# Nanobody substitutions against UPF0102 protein A3D03_05255

The target is UPF0102 protein A3D03_05255, from the Microgenomates group.

Target sequence: MKSKNNLLLGRLGEKEAEKYLSSKNYKIIARNFRTRNGEIDIVAQESNILVFVEVKTRRNNKFGLPEEAITPWKIRALIRAAQYFLLTKNKLSSSYRIDVVSIKLDENDKPEQIKLYKNITL

Starting nanobody, numbered sequentially along the chain: EVQLVESGGGLVQPGGSLTLSCAASGSGFSFYTMAWYRQAPGKKRELVAGIFSDGITLYMDSVKGRFTISRDNAKNSVYLQMNSLRAEDTAVYYCAAIDTLRTGRPLSYWGQGTLVTVSS

Here is the predicted structure of the unmutated complex.
């Protein structure tokens, strides 16, 4: 709940998400890409598609709603940050999508559950 | 399938001003993010400014405060007002239209460019 605890949890989750995505043949291009309008946790490539990844990390057992739901406002912010990347990195000819990685860590900071939700803007 | 035609480039003295225009044909202009890029000789093409479909703008630091991007959806046009021009602004300027509300589709259309030369 405290902002310091959330920062540590987020960093641990992003490390685990990178490992997981690499094991799924994603090539990691960038981490923590910051814009004036938001931040993208991981930028990766799967085949010839740029993938902008939001990482959600938790320690508790929240049931069981299948959404680690992302609000419409957050979806818009992710799209704008992705567009900023495409514009500033001159990648406008690339196909892109947004994925979510949801990670539950145990009390020893080991991944207990990882879920990948591809192409959440469909 | 949108076609973009830039105009307004030319020779200008340092400290001068130019307005670039980009006219779009085809459908869907109001949904696109519009952007201006530039490419100086021997350099990579770089973003100058962008304007999202909802009117929010972005500027690279090198032009912030000197350049203003705007759009007119009724005229299917985007503009770049360039003030306080410097020699380093010399480049071919390209207009781009980006389909930004949908993933997995071709993202961009480009014009042919208009040359801006800033020289004494």
């Amino acid at each position: 709940m405290k902002s310091k605890n959330n920062l540590l949890l987020g960093r641990l989750g992003e490390k685990e998400a990178e490992k997981y995505l690499s094991s799924k043949n994603y090539k990691i291009i960038a981490r923590n890409f910051r814009t004036r309008n938001g931040e993208i946790d991981i930028v990766a490539q799967e085949s010839n598609i740029l993938v902008f990844v939001e990482v959600k990390t938790r320690r508790n057992n929240k049931f069981g709603l299948p959404e680690e739901a992302i609000t419409p406002w957050k979806i818009r912010a992710l799209i704008r940050a992705a567009q900023y990347f495409l514009l500033t990195k001159n990648k406008l000819s690339s196909s892109y999508r947004i994925d979510v990685v949801s990670i539950k860590l145990d009390e020893n900071d080991k991944p207990e559950q990882i879920k990948l939700y591809k192409n959440i803007t469909l | 399938e949108v076609q973009l035609v830039e105009s307004g480039g030319g020779l200008v003295q340092p400290g001068g001003s130019l307005t670039l225009s980009c006219a779009a044909s085809g459908s869907g202009f109001s949904f696109y993010t519009m952007a201006w890029y530039r490419q100086a000789p021997g350099k990579k093409r770089e973003l100058v400014a962008g304007i999202f479909s909802d009117g929010i703008t972005l500027y690279m630091d090198s032009v912030k405060g000197r350049f203003t991007i705007s759009r007119d959806n009724a005229k299917n046009s985007v503009y770049l007002q360039m003030n306080s021009l410097r020699a380093e602004d010399t480049a071919v300027y390209y207009c781009a239209a980006i389909d930004t509300l949908r993933t997995g589709r071709p993202l961009s259309y480009w014009g042919q460019g208009t040359l801006v030369t800033v020289s004494s």

Every structure here is a computed model, and every verdict on binding is a prediction drawn from it rather than a measurement.

## CDR3 and CDR2 at the target surface

The first mutant, T103->V in the binder's CDR3, is predicted to bind about as tightly as the starting design. Threonine hydrogen-bonds to target N119 and T121 and touches Y96 and R97. Valine cannot form those bonds, but rests against target I79, Y96 and T121, perhaps an even trade. The starting design remains the current lead.

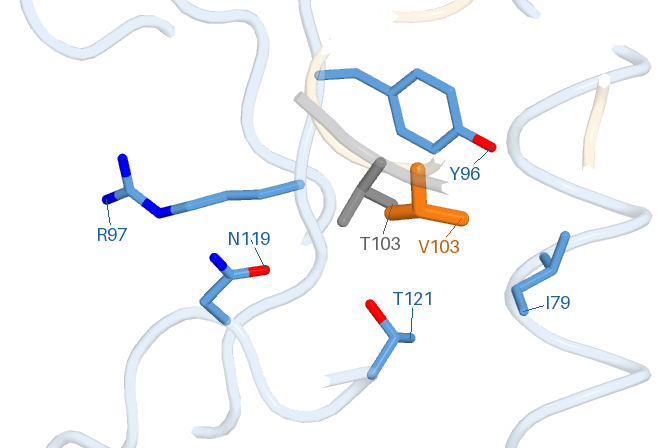
T103->V, with the old side chain in gray, the new one in orange, and target I79, Y96, R97, N119 and T121 in blue. In every panel, a dashed line is a polar contact in that particular model; the text follows the consensus of the predictions, so the two can differ.

L107->P, also in CDR3, is expected to leave the nanobody just as able to bind. Proline gives up leucine's contact with target Y96, while the backbone of binder G104 gains a hydrogen bond to target S95, which may compensate.

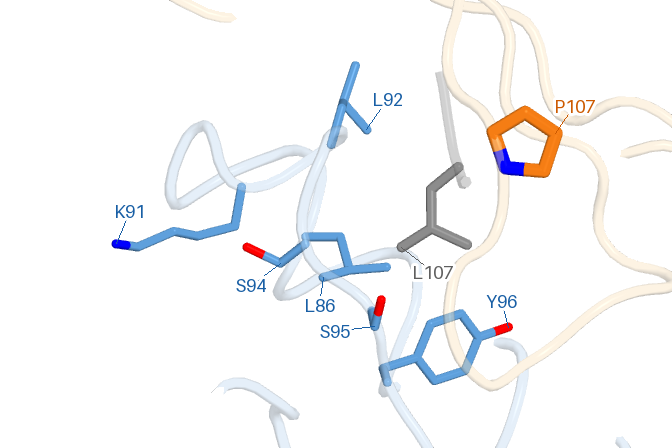
L107->P near target L86, L92, S95 and Y96.

For predicted binding, F52->Q in CDR2 is severely detrimental. Phenylalanine lies against Q83 on a target helix, and with glutamine the nanobody cannot be placed reliably. A flexible, polar side chain may be a poor substitute for a broad, nonpolar ring.

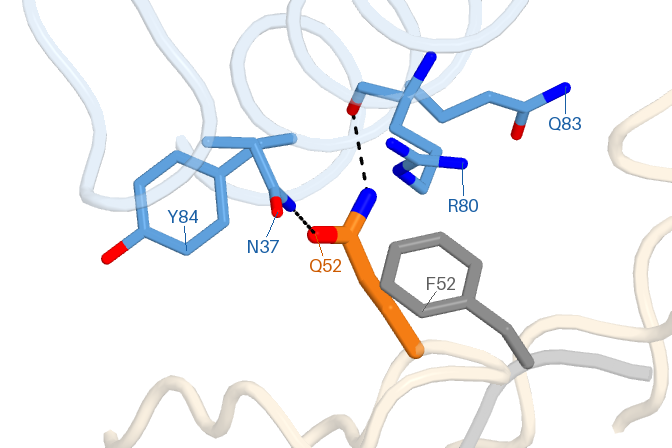
F52->Q with target N37, R80, Q83 and Y84.

The L107->I mutant performs on par with the current lead in the model. Like proline, isoleucine loses touch with target Y96, suggesting that this leucine contact contributes little.

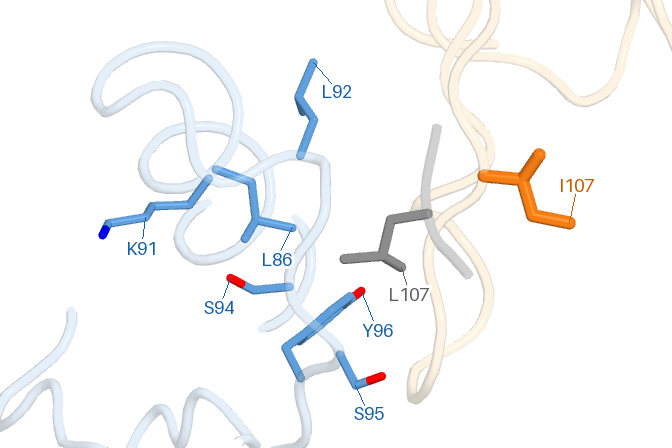
L107->I beside target L86, L92, S94 and Y96.

With F52->H, computed binding is weaker than the current lead's. Histidine keeps a ring where phenylalanine meets target Q83, yet no dependable binding arrangement emerges. The penalty is milder than glutamine's, hinting that both ring shape and hydrophobicity matter.

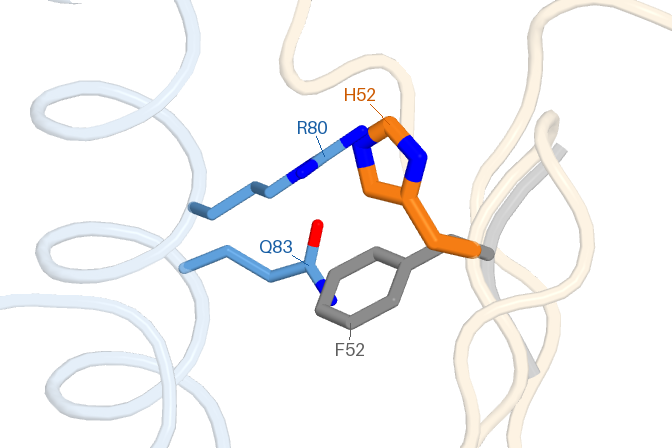
F52->H with target R80 and Q83.

Y59->F probably leaves the modelled grip unchanged. Neither ring at this CDR2 position makes lasting contact with the target, so the hydroxyl seems dispensable. Binder T103 loses its contact with target R97 at no evident cost.

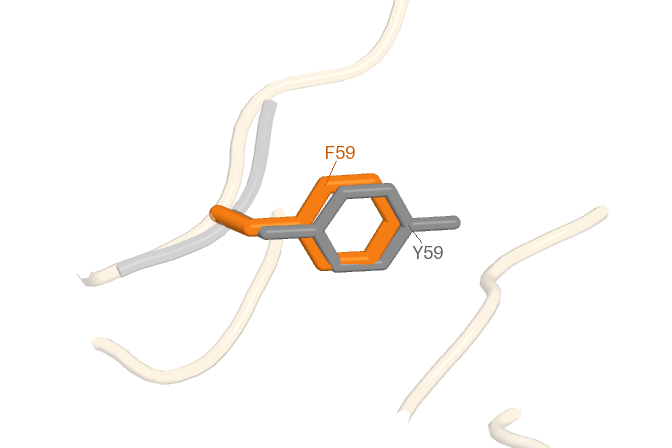
Y59->F, with no target residue close enough to be drawn.

## Along the target helix and the loop beyond it

T100->L in CDR3 is expected to leave the nanobody better able to bind. Threonine's side-chain hydrogen bond to target Q83 goes, but leucine keeps the backbone bond and the packing there, and also reaches target L87. Covering that nonpolar side chain plausibly outweighs the lost bond. Elsewhere, the backbone of binder R102 bonds to target Y96, while binder I98 and W110 release target L87 and L92, respectively. This mutant becomes the current lead.

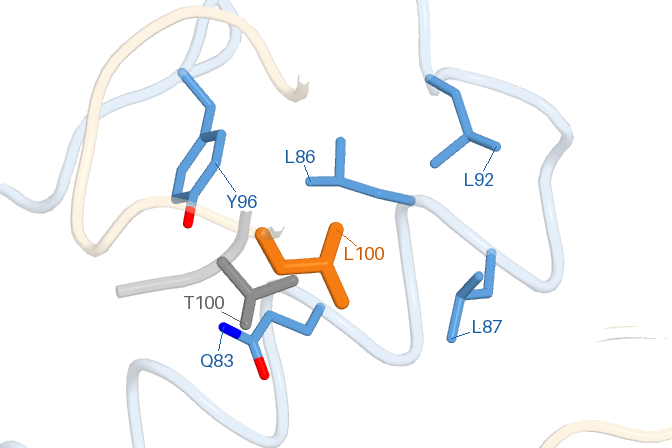
T100->L among target Q83, L86, L87, L92 and Y96.

For binding, L58->R in CDR2 is predicted to be highly damaging. Leucine sits against target Y84, whereas the arginine mutant yields no trustworthy complex. A long, charged side chain is probably ill suited to this largely nonpolar patch.

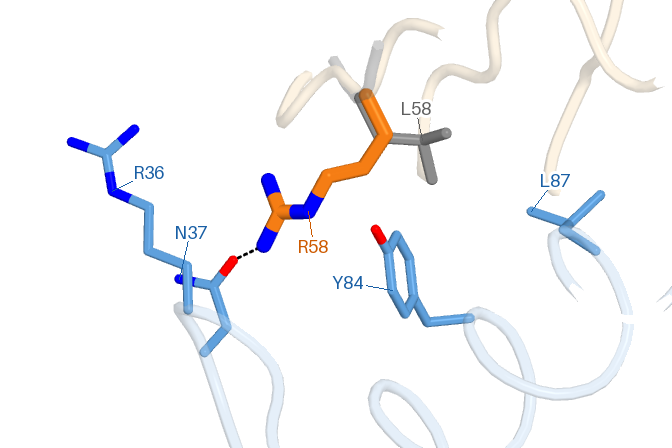
L58->R near target R36, N37, Y84 and L87.

Against the target, the CDR3 mutant P106->I is computed to outperform the current lead. Proline touches target L92 and Y96. Isoleucine keeps both, adds target L86 and S94, and forms a backbone-to-backbone hydrogen bond with S94. Proline has no amide hydrogen, so replacing it may improve backbone pairing as well as nonpolar fit.

Binder T33 also meets target L87, and binder Y37 meets target N90 and L92, although binder R102 loses its bond to target Y96. P106->I joins T100->L in the current lead.

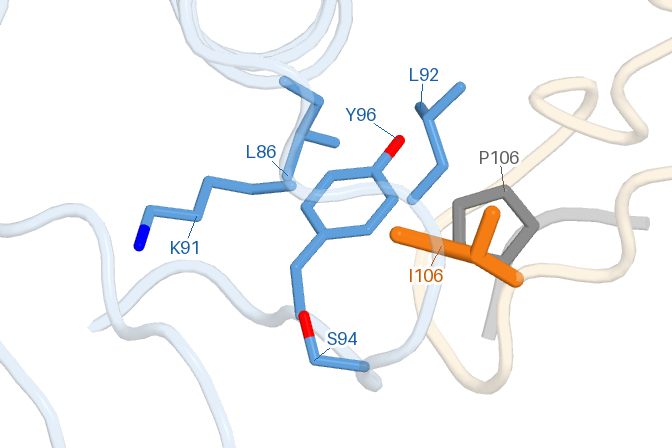
P106->I with target L86, K91, L92, S94 and Y96.

With L58->F, predicted binding is weaker than the current lead's. Both side chains touch target Y84 and L87, but the newly gained contacts of binder T33 and Y37 disappear, while binder I98 regains target L87. The bulkier ring may shift how the nanobody sits.

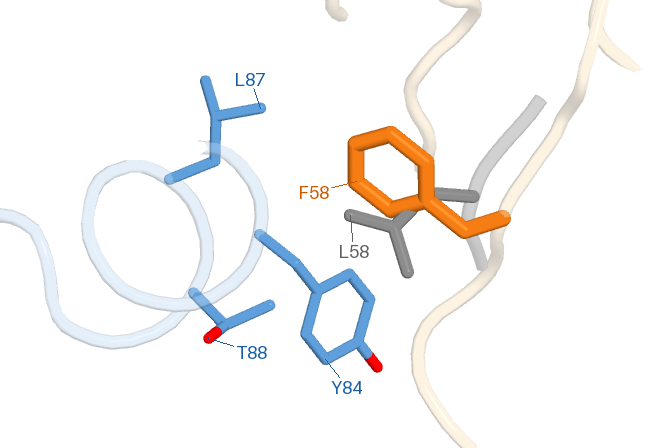
L58->F beside target Y84, L87 and T88.

L58->F + D99->R is predicted to tighten binding. Binder F58 keeps target Y84 but drops L87, and CDR3 position 99 has no persistent target contact as either residue. Binder T33 trades target L87 for a hydrogen bond to Q83, binder Y37 moves from target N90 and L92 to L87, and binder F52 reaches target N37.

Since L58->F alone does harm, D99->R appears to supply the benefit, at least alongside F58. Direct contacts do not explain it, though reversing the charge might alter the loop's shape or electrostatics. Both substitutions enter the current lead.

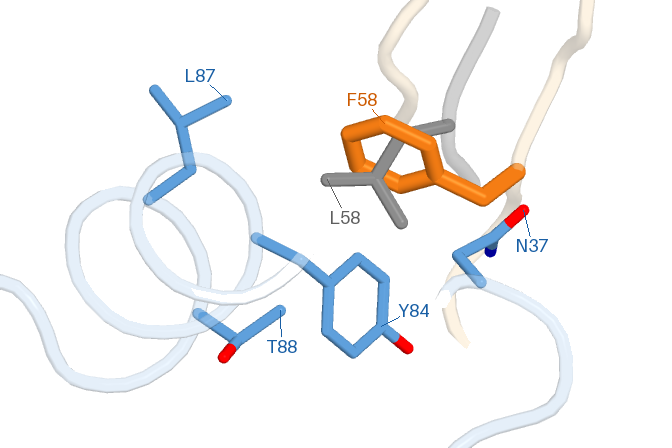
L58->F from the double mutant, with target N37, Y84, L87 and T88.

## Around the target's Y96 strand, C-terminus and helix

R105->N is expected to leave the nanobody equally able to bind. Arginine and asparagine both only graze target S94 and Y96, so length and charge seem to count for little here.

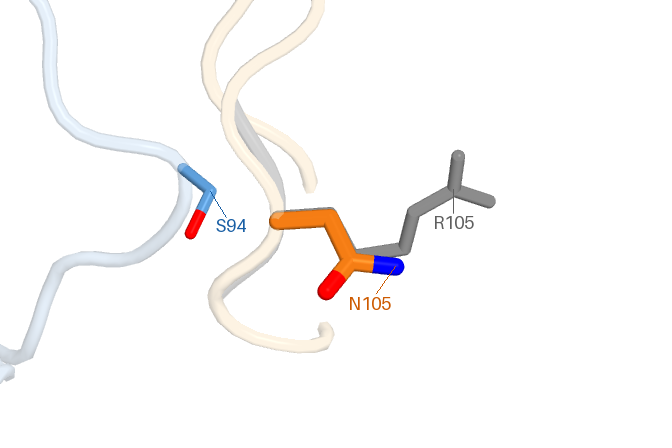
R105->N near target S94.

For modelled binding, G104->M is neutral. Methionine preserves glycine's backbone hydrogen bond with target Y96 and adds packing against target I49, Y96 and R97. Binder CDR2 gains some helix contacts, but binder F52, I98 and I106 lose target Y84, L86 and S93, respectively. The gains and losses may cancel.

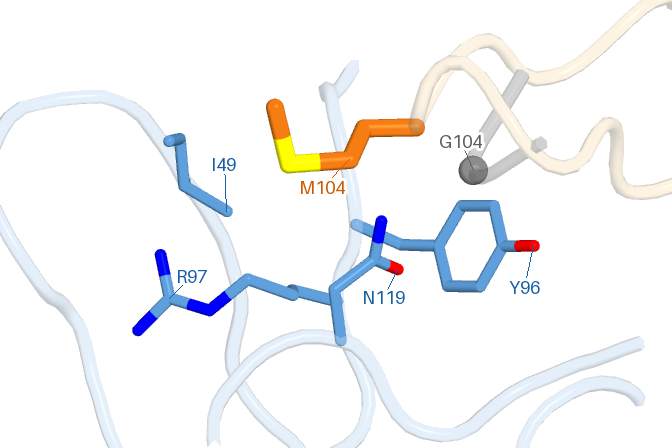
G104->M with target I49, Y96, R97 and N119.

The D54->G + R102->Y mutant is predicted to perform on par with the current lead. Glycine removes a salt bridge to target R80. Tyrosine keeps arginine's backbone hydrogen bond to target T121 and leans on L122. Among other shifts, binder M60 gains target Y84 and T88. Either the salt bridge is worth little or the new contacts offset its loss.

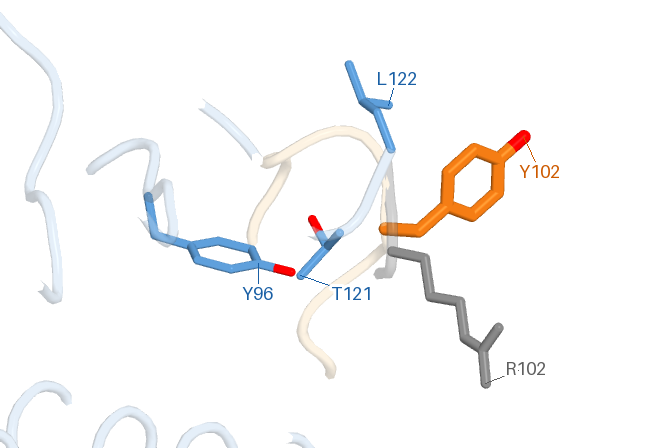
R102->Y from the double mutant, with target Y96, T121 and L122.

With I98->L + R102->G, computed binding roughly matches the current lead's. Leucine retains isoleucine's contacts with target L86 and L87 and adds Q83. Glycine loses the backbone bond to target T121 and merely brushes that area. Keeping the helix leucines covered may matter more than this bond.

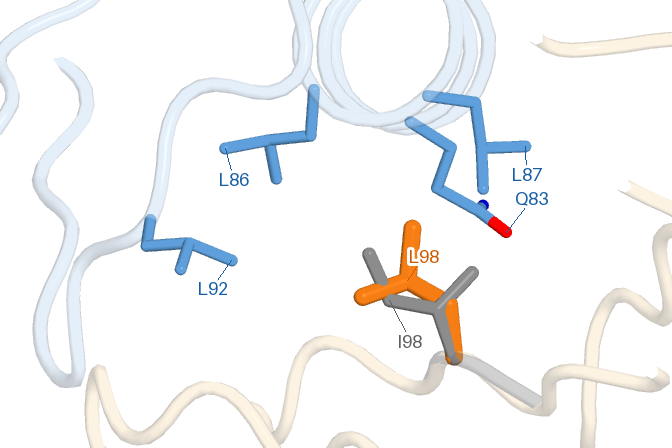
I98->L from the double mutant, with target Q83, L86, L87 and L92.

L101->V probably leaves predicted affinity where it is. Either residue bonds to target Y96 through its backbone, which may be why a shorter side chain is tolerated. Binder F52 loses target N37 and Y84 without apparent penalty.

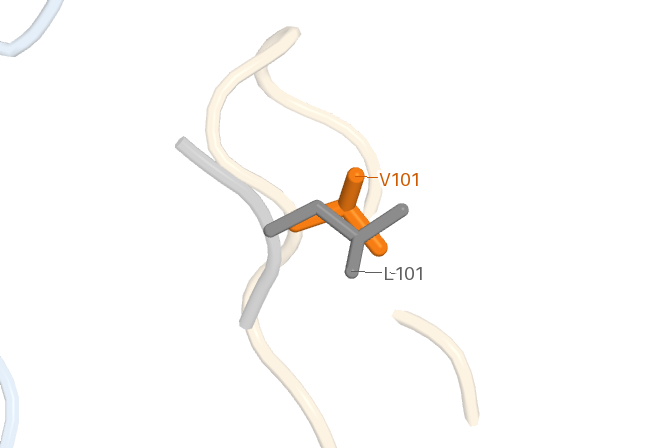
L101->V, with no target residue near enough to be shown.

R102->Y alone is expected to leave the nanobody just as able to bind. The backbone hydrogen bond to target T121 persists, and the ring adds no lasting contact. With tyrosine neutral by itself, the earlier pairing with D54->G suggests that the salt bridge is dispensable.

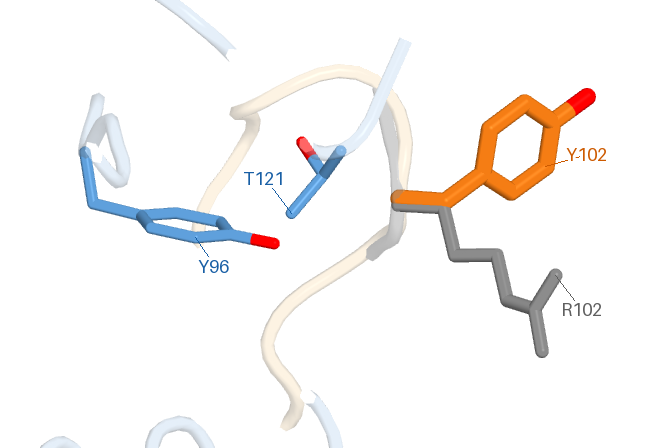
R102->Y beside target Y96 and T121.

For binding, R105->L is predicted to be neutral. Like arginine and asparagine, leucine only skims target S94 and Y96, probably too lightly for its hydrophobicity to help.

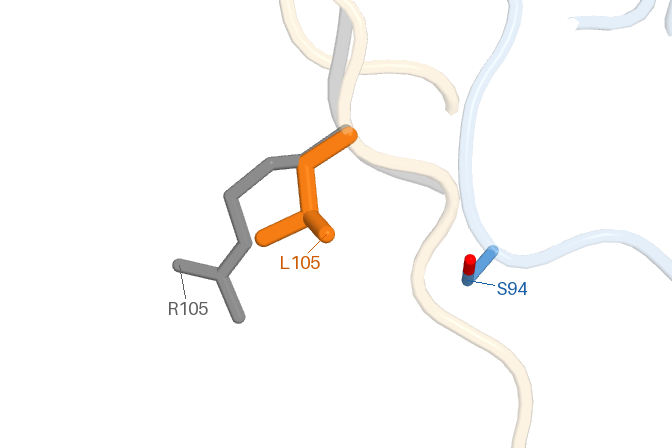
R105->L near target S94.

## The whole interface

The best design carries T100->L + P106->I + L58->F + D99->R. Its complex is modelled with confidence, and its predicted binding is far better than the starting design's.

Final sequence: EVQLVESGGGLVQPGGSLTLSCAASGSGFSFYTMAWYRQAPGKKRELVAGIFSDGITFYMDSVKGRFTISRDNAKNSVYLQMNSLRAEDTAVYYCAAIRLLRTGRILSYWGQGTLVTVSS

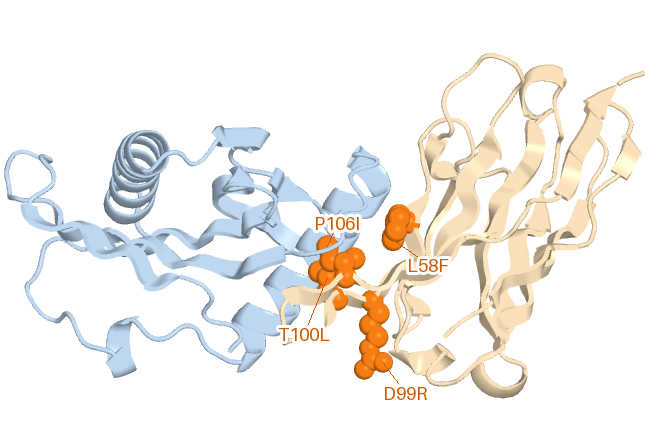
The final complex, with the target in pale blue, the binder in pale orange and side chains that differ from the start as orange spheres.

The predictions favor nonpolar coverage of the target's I79 to T88 helix and nearby Y96. Binder positions 100 and 106 benefit from sizeable aliphatic side chains: L100 ends up against target I79, Q83, L86 and Y96, while I106 spans target L86 and S93 through Y96. Binder I98, where leucine also appears to serve, covers target L86 and L87, and the untested framework residues Y37 and L47 also meet L87.

Beside the helix, the models favor backbone hydrogen bonds, from binder 101 and 104 to target Y96 and from binder 106 to target S94. The side chains tried at binder positions 101 to 105 and 107 make little difference.

In CDR2, the predictions prefer phenylalanine at 52 and a nonpolar residue at 58, facing target Y84. Phenylalanine at 58 fares well only when paired with arginine at 99. The choices to avoid are glutamine or histidine at 52 and arginine at 58.